We began with a nanobody modelled against the enzyme 6,7-dimethyl-8-ribityllumazine synthase. All the structures and binding effects that follow were computed, and none was measured.

The target sequence: MVALGLVVAQFNKERPVTHEMESRARDAADEAGAEILETIEVPGSYDTPLAADRLARRPEIDAVAVLGAIVTGDTDHDRVIADSAAGRLTDVSLDRDTPVTLGITGPGMSQAEAEERTHHGASAVRSAISLAEELDTL

The starting nanobody, numbered sequentially along its chain: QVKLEESGGGLVQAGGSLRLSCAASGSTSGLNDMGWFRQAPGKEREFVADIELLDGYAYYADSVKGRFTIYRDNYKNTVYLQMNSLKPEDTAVYYCNALNFGRIRDYWGQGTQVTVSS

Structure prediction before any mutation:
């Protein structure tokens, strides 16, 4: 049984797309027989590397899925945040020898487009489970 | 970097079928999902379908469920969109989209026109 950590980043408070993404992620874990041991909510994607690192340090957590949405606003700032977060999350994965997968929509998406991609929460969890299982056979 | 090339668009009569292809090239080993969005004149771009490249799990917008099928050919780094029972409201530019493990950024194709005449 794969044990997961979940990070949920809430970029846009008016219509919290990430709550639906989290719901889809939990359904996917249940369907796969995986357990989500802990969930950390953070205010934005810049905060996700610290939360992911805290979860990935735990020996009982086999993989971490990170959920979030970067809805279009001031796009230059959003791009800088997204690039930095992606790089830091990759560092966490390598440093902790633990899969870290992303179900983050944006940057450059409207609220409506982000709402249509909430299934990426499920995708991130499925990917995390598959990676944990594949790497375990190495 | 990833390059996406769409093909297969065209003119088709209502009720007809069309198959779109999207071939990915470049640094493709990190791609997680590939899929399709579409944009009709005067409307916002909307999600159509995507597929997880590892497991083949597919997702569809409600407006196309039962009519469209997305599938992959991992040997060719290509996904296909089979569009059946086409309606005039399916007329749009169809854009291929791809995500990788660092899914903070999407990759997009240039688009292919699909026109469904009555």
């Amino acid at each position: 049984m794969v044990a997961l950590g979940l990070v949920v980043a809430q970029f846009n408070k008016e219509r919290p797309v990430t709550h639906e993404m989290e719901s889809r992620a939990r359904d996917a874990a249940d369907e796969a027989g995986a357990e989500i041991l802990e969930t950390i909510e953070v205010p934005g994607s810049y905060d996700t590397p610290l939360a992911a690192d805290r979860l990935a340090r735990r020996p009982e957590i086999d993989a971490v899925a990170v959920l979030g949405a970067i809805v279009t606003g001031d796009t230059d700032h959003d791009r800088v945040i997204a690039d930095s977060a992606a790089g830091r999350l990759t560092d966490v994965s390598l440093d902790r020898d633990t899969p870290v997968t992303l179900g983050i929509t944006g940057p450059g998406m409207s609220q409506a487009e982000a709402e249509e991609r909430t299934h990426h929460g499920a995708s991130a969890v499925r990917s995390a489970i598959s990676l944990a299982e594949e790497l375990d056979t190495l | 970097q990833v390059k996406l090339e769409e093909s297969g668009g065209g003119l088709v009569q209502a009720g007809g079928s069309l198959r779109l292809s999207c071939a990915a090239s470049g640094s493709t080993s990190g791609l997680n999902d590939m899929g399709w969005f579409r944009q009709a004149p005067g409307k916002e771009r909307e999600f159509v379908a995507d597929i997880e490249l590892l497991d083949g799990y597919a997702y569809y917008a409600d407006s196309v469920k039962g009519r469209f099928t997305i599938y992959r050919d991992n040997y060719k780094n290509t996904v296909y969109l089979q569009m059946n029972s086409l309606k005039p409201e399916d007329t749009a530019v169809y854009y291929c989209n791809a995500l990788n493990f660092g899914r903070i950024r999407d990759y997009w194709g240039q688009g292919t026109q699909v026109t469904v005449s009555s």

The binder's CDR2 lay along a target helix, with D50, E52, D55, Y57 and Y59 meeting the target's stretch from H119 to S130. Framework residues F37, R45 and F47 reached the target's E113, E116 and R117. In CDR3, the binder's I104 rested on a hydrophobic patch formed by the target's A82, A86, L102 and I104, while R105 and D106 made salt bridges to the target's D83 and R117, respectively. This design served as the current lead when we set out.

## Mutant 1: L54->F and G102->D

In CDR2, L54 only grazed the target's S130, and in CDR3, G102 brushed the target's A86 and L102. With L54->F and G102->D, predicted affinity held steady, so we kept the current lead. F54 found no lasting contact and D102 hardly reached the target's L102, which suggests that neither side chain added useful surface.

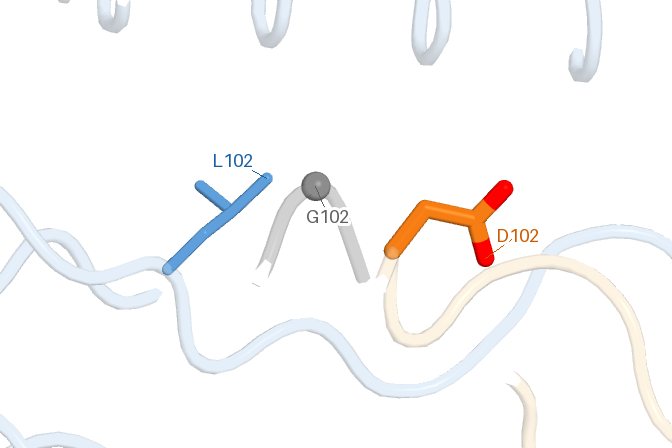
G102->D near the target's L102, with the old side chain gray, the new one orange and target residues blue. The close-ups each come from a single predicted structure, whose polar contacts are dashed; a bond that most other predictions lack is treated as absent in the text.

## Mutant 2: G102->A

Next came G102->A alone, at that same lightly touching glycine. It seemed inconsequential for predicted binding and was not kept. Alanine skimmed the target's A86 and L102 just as glycine had; one methyl group was probably too short to matter.

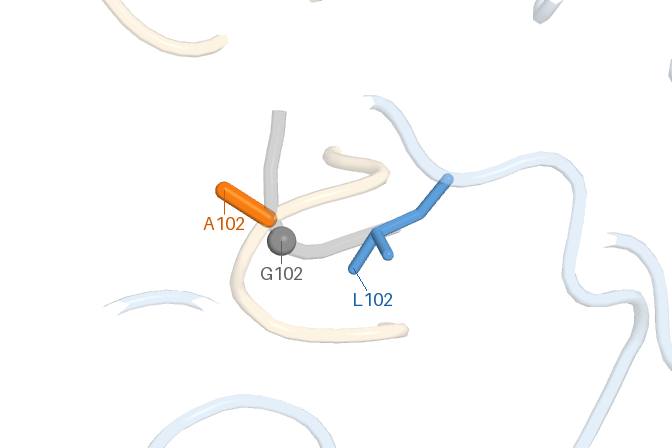
G102->A beside the target's L102.

## Mutant 3: D106->R

Here D106->R reversed the charge of the CDR3 residue paired with the target's R117. Predicted association was disfavored relative to the current lead, which stayed. The model could not place this mutant reliably, but a long, positive side chain facing another arginine is a plausible cause.

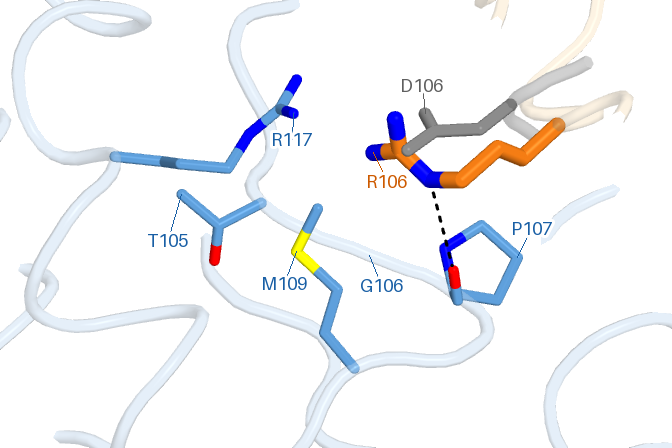
D106->R with the target's T105, G106, P107, M109 and R117.

## Mutant 4: F101->P and G102->Y

The changes were F101->P and G102->Y, at CDR3 neighbors that made only glancing contact around the target's L102. The modelled hold became much tighter, and this mutant became the current lead.

P101 now packed against the target's L102 and I104, and Y102 against its T101 and L102. Elsewhere, the binder's D33 gained a hydrogen bond to the target's S123. Proline may have stiffened the loop while the tyrosine ring covered hydrophobic surface, though we could not divide the credit between them.

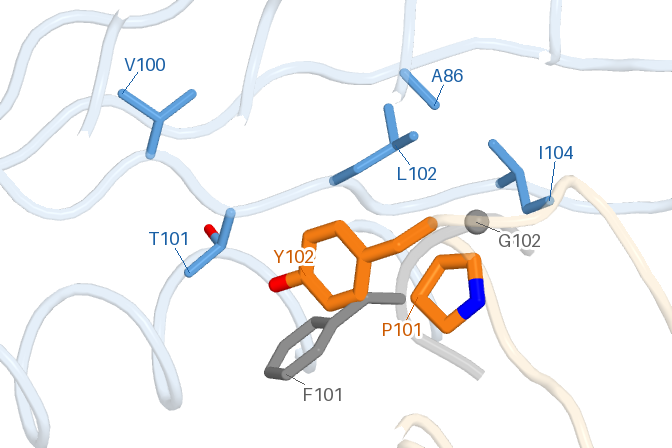
F101->P and G102->Y with the target's A86, V100, T101, L102 and I104, the old binder overlaid on the new pose.

## Mutant 5: Y57->D

In CDR2, Y57 lay against the target's R126. For the Y57->D mutant, computed affinity declined sharply, and we discarded it. No trustworthy pose emerged. Aspartate might look like a natural partner for arginine, but the broad ring was probably supplying packing that a short carboxylate could not replace.

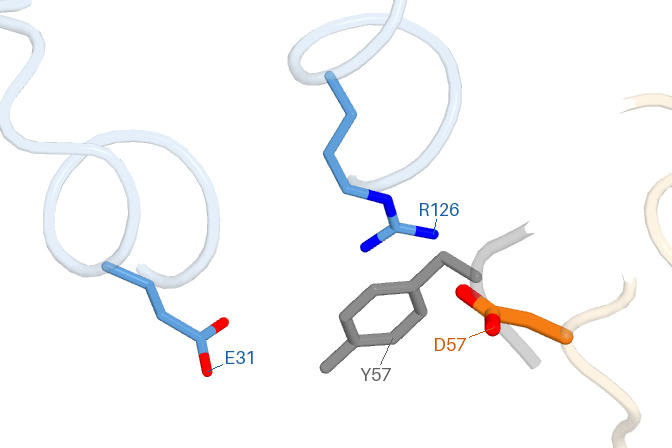
Y57->D with the target's E31 and R126.

## Mutant 6: Y102->R and I104->L

The binder's Y102 covered the target's T101 and L102, and its I104 nestled among the target's I70, A82, A86 and I104. With Y102->R and I104->L, predicted affinity fell, and the current lead stood.

R102 traded ring packing for a hydrogen bond to the backbone of the target's V100. The binder's L104 picked up the target's D83 but lost I70. Either change could have spoiled the hydrophobic fit.

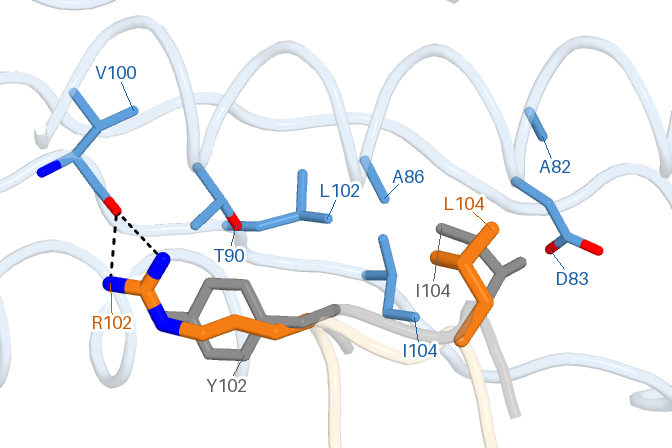
I104->L and Y102->R with the target's A82, D83, A86, T90, V100, L102 and I104.

## Mutant 7: D106->N

In the current lead, D106 touched the target's P107 as well as pairing with R117. D106->N appeared to make little difference to computed binding, and we did not adopt it. Asparagine lost the salt bridge but stayed against the target's P107 and hydrogen-bonded to its backbone. Apparently a neutral polar group of the same size could serve here.

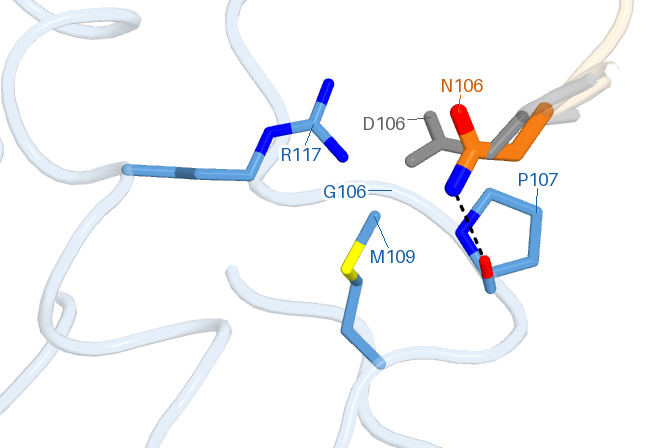
D106->N with the target's G106, P107, M109 and R117.

## Mutant 8: D106->F

Then D106->F put an aromatic ring in that spot by the target's P107 and R117. Modelled association was strongly disfavored, so aspartate remained.

The ring packed widely, along the target's I104 through P107 and against M109 and R117. Yet the binder's P101 lost the target's I104, and its D33 lost S123. The bulk may have shifted the binder, buying local contact at the expense of the overall fit.

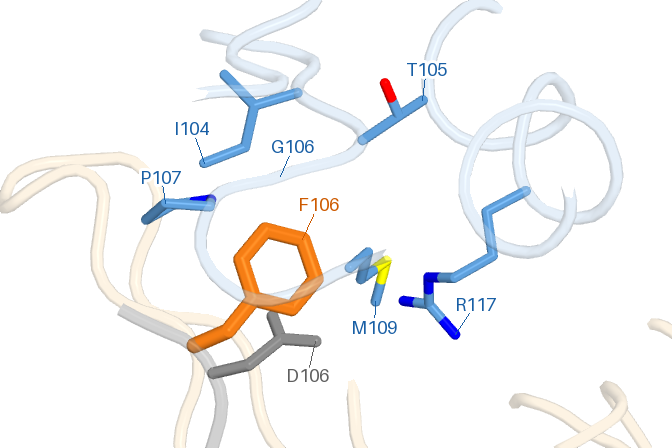
D106->F with the target's I104, T105, G106, P107, M109 and R117.

## Mutant 9: Y59->E and Y102->H

The changes were Y59->E and Y102->H. In CDR2, Y59 had rested on the target's H119 and hydrogen-bonded to R126, while Y102 had covered the target's T101 and L102. The predicted hold was far looser, and neither change was kept. With no dependable pose, we could only suspect that giving up tyrosine packing at one or both sites was responsible.

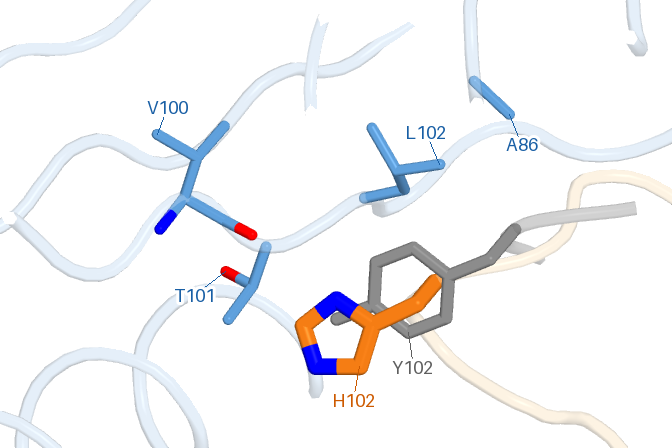
Y102->H with the target's A86, V100, T101 and L102.

## Mutant 10: D55->G and Y59->M

Both positions belonged to CDR2, where D55 hydrogen-bonded to the target's S130 and Y59 spanned its H119 and R126. For the mutant with D55->G and Y59->M, expected affinity declined steeply, and we set it aside.

Glycine made no persistent contact, and methionine kept the packing against the target's H119 but lost the bond to R126. Removing two hydrogen bonds to one helix likely hurt, in unknown proportions.

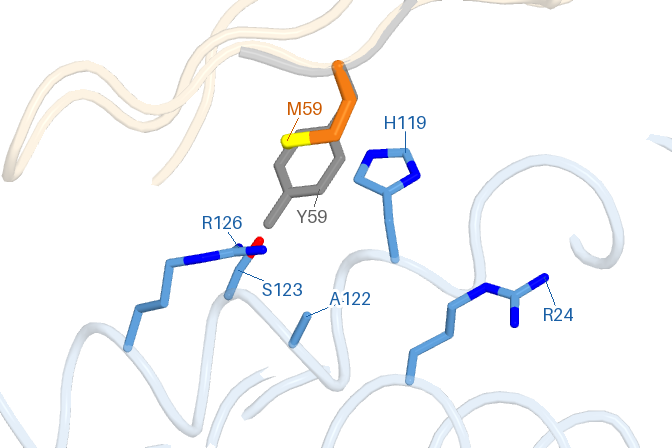
Y59->M with the target's R24, H119, A122, S123 and R126.

## Mutant 11: D55->Y and P101->Y

Through D55->Y and P101->Y, tyrosines replaced the aspartate bonded to the target's S130 and the proline lying on its L102 and I104. Predicted affinity fell a long way, leaving the current lead in place.

Y55 kept the hydrogen bond to the target's S130 and added packing there, whereas Y101 had no stable contact. That pointed toward the loss of proline, although this pair could not establish it.

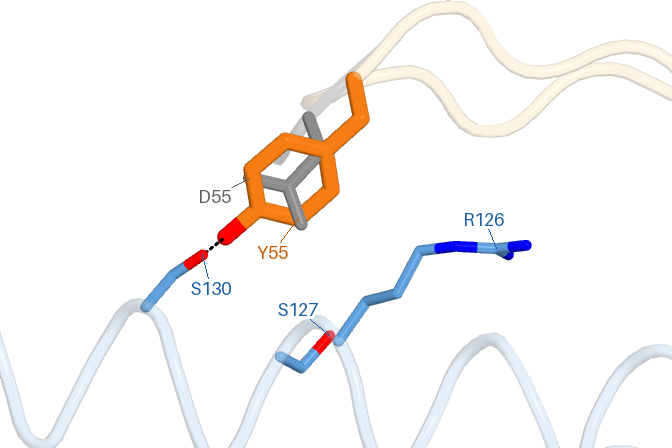
D55->Y with the target's R126, S127 and S130.

## Mutant 12: P101->E

On its own, P101->E replaced that proline over the target's L102 and I104. It looked highly unfavorable to modelled binding and was dropped. Glutamate did not engage the target, and the binder's nearby L99 also came off the target's I104. Since tyrosine had lost contact here too, proline's compact shape and backbone constraint probably mattered, beyond its simply being nonpolar.

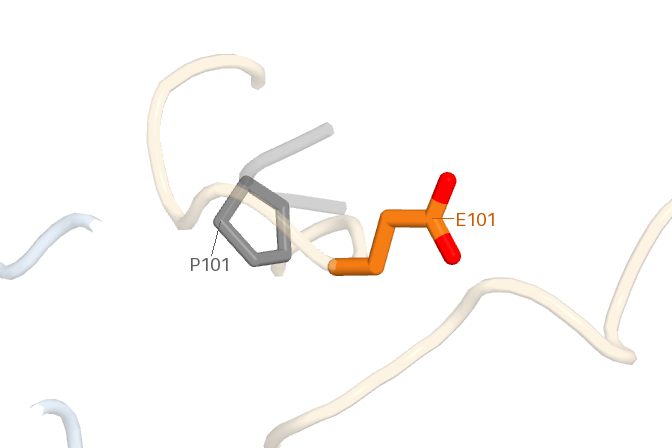
P101->E, with the old binder overlaid on the new pose and no target residue near enough to draw.

## Mutant 13: D55->H

We returned to the aspartate bonded to the target's S130, with D55->H. Predicted association was favored over the current lead, and this mutant took its place.

Histidine preserved that bond, added another to the backbone of the target's R126, and packed against R126 and S127. A compact polar ring seemed to suit this helix surface, providing both packing and hydrogen bonds, even though a few contacts elsewhere were lost.

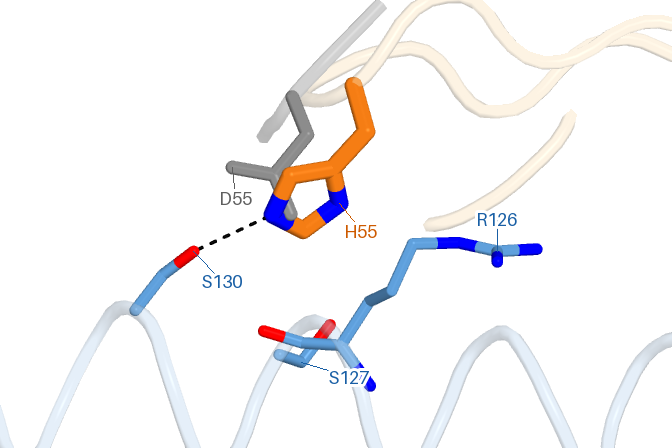
D55->H with the target's R126, S127 and S130.

## Mutant 14: Y102->N and D106->T

The changes were Y102->N, at the ring over the target's T101 and L102, and D106->T, at the aspartate by its P107 and R117. The computed hold became much looser, so both were rejected.

Each new side chain made only faint contact. The binder's L99 and P101 also left the target's I104, suggesting that CDR3 had become less well seated, through either change or both.

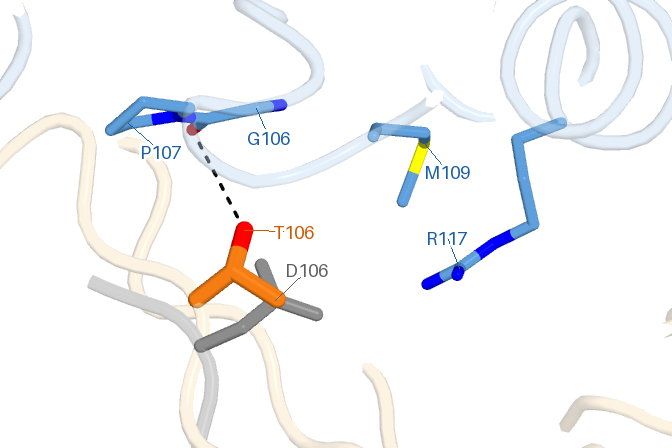
D106->T with the target's G106, P107, M109 and R117.

## Mutant 15: L54->R and R103->N

By now L54 in CDR2 had no consistent target contact, and R103 in CDR3 just brushed the target's D83. For the mutant with L54->R and R103->N, predicted affinity improved, making it the current lead.

R54 reached out to form a salt bridge with the target's E134, while N103 stayed marginal. The binder's D106 meanwhile lost its bridge to the target's R117. The new charge pair was the likeliest source of the gain, but neither change was tested alone.

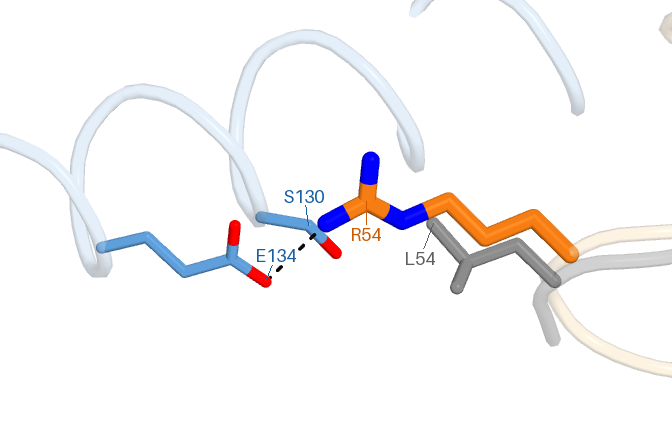
L54->R with the target's S130 and E134.

## Mutant 16: D33->L and D106->N

In CDR1, D33 sat against the target's H120, and in CDR3, D106 against its P107. With D33->L and D106->N, modelled affinity held about level, and the current lead was retained.

Leucine also packed against the target's H120, and asparagine hydrogen-bonded to the target's R117 and the backbone of G106. The binder's D50 and E52 each lost a hydrogen bond, so gains and losses may have cancelled.

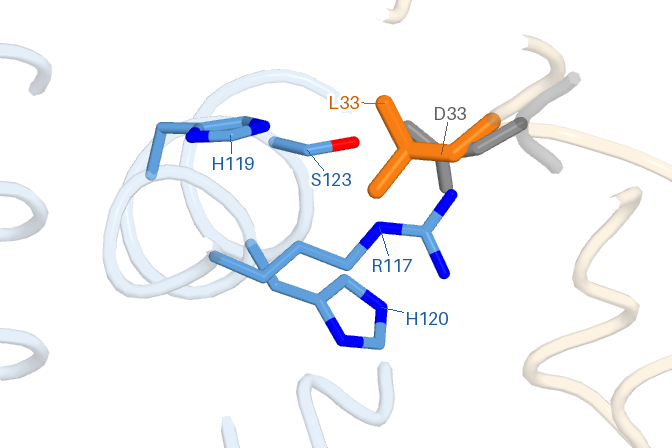
D33->L with the target's R117, H119, H120 and S123.

## What the predictions favored

The best design overall was mutant 15, carrying L54->R, D55->H, F101->P, G102->Y and R103->N. Its predicted binding was far better than that of the starting design, and its interface was modelled with confidence.

Its sequence: QVKLEESGGGLVQAGGSLRLSCAASGSTSGLNDMGWFRQAPGKEREFVADIELRHGYAYYADSVKGRFTIYRDNYKNTVYLQMNSLKPEDTAVYYCNALNPYNIRDYWGQGTQVTVSS

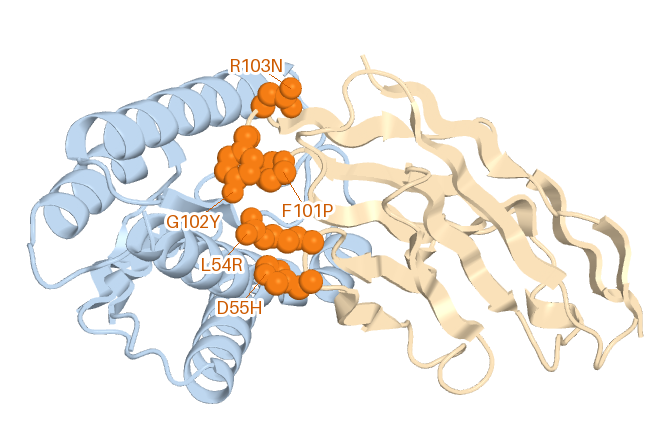
The final complex, with the target pale blue, the binder pale orange and side chains that differ from the start as orange spheres.

The predictions favored close nonpolar packing from CDR3 around the target's L102 and I104. The binder supplied it with proline at 101, tyrosine at 102 and isoleucine at 104, with the clearest individual evidence for the proline. At binder position 106 they favored a small polar residue, aspartate or asparagine, and disfavored arginine and phenylalanine.

Along the target's helix from H119 to E134, they favored rings and well-placed polar groups: the binder's Y57 and Y59 at the target's R126, H55 at S130 and, less certainly, R54 at E134. The binder's D50 and E52 ended up paired with the target's R117 and R126, and framework residues lay around the target's M109, E113 and R117, though these binder positions were never varied.

The things to avoid, by these predictions, were trading a packed ring or proline for an acid, stripping hydrogen bonds from CDR2, and adding bulk at binder position 106 simply because it touched more of the target.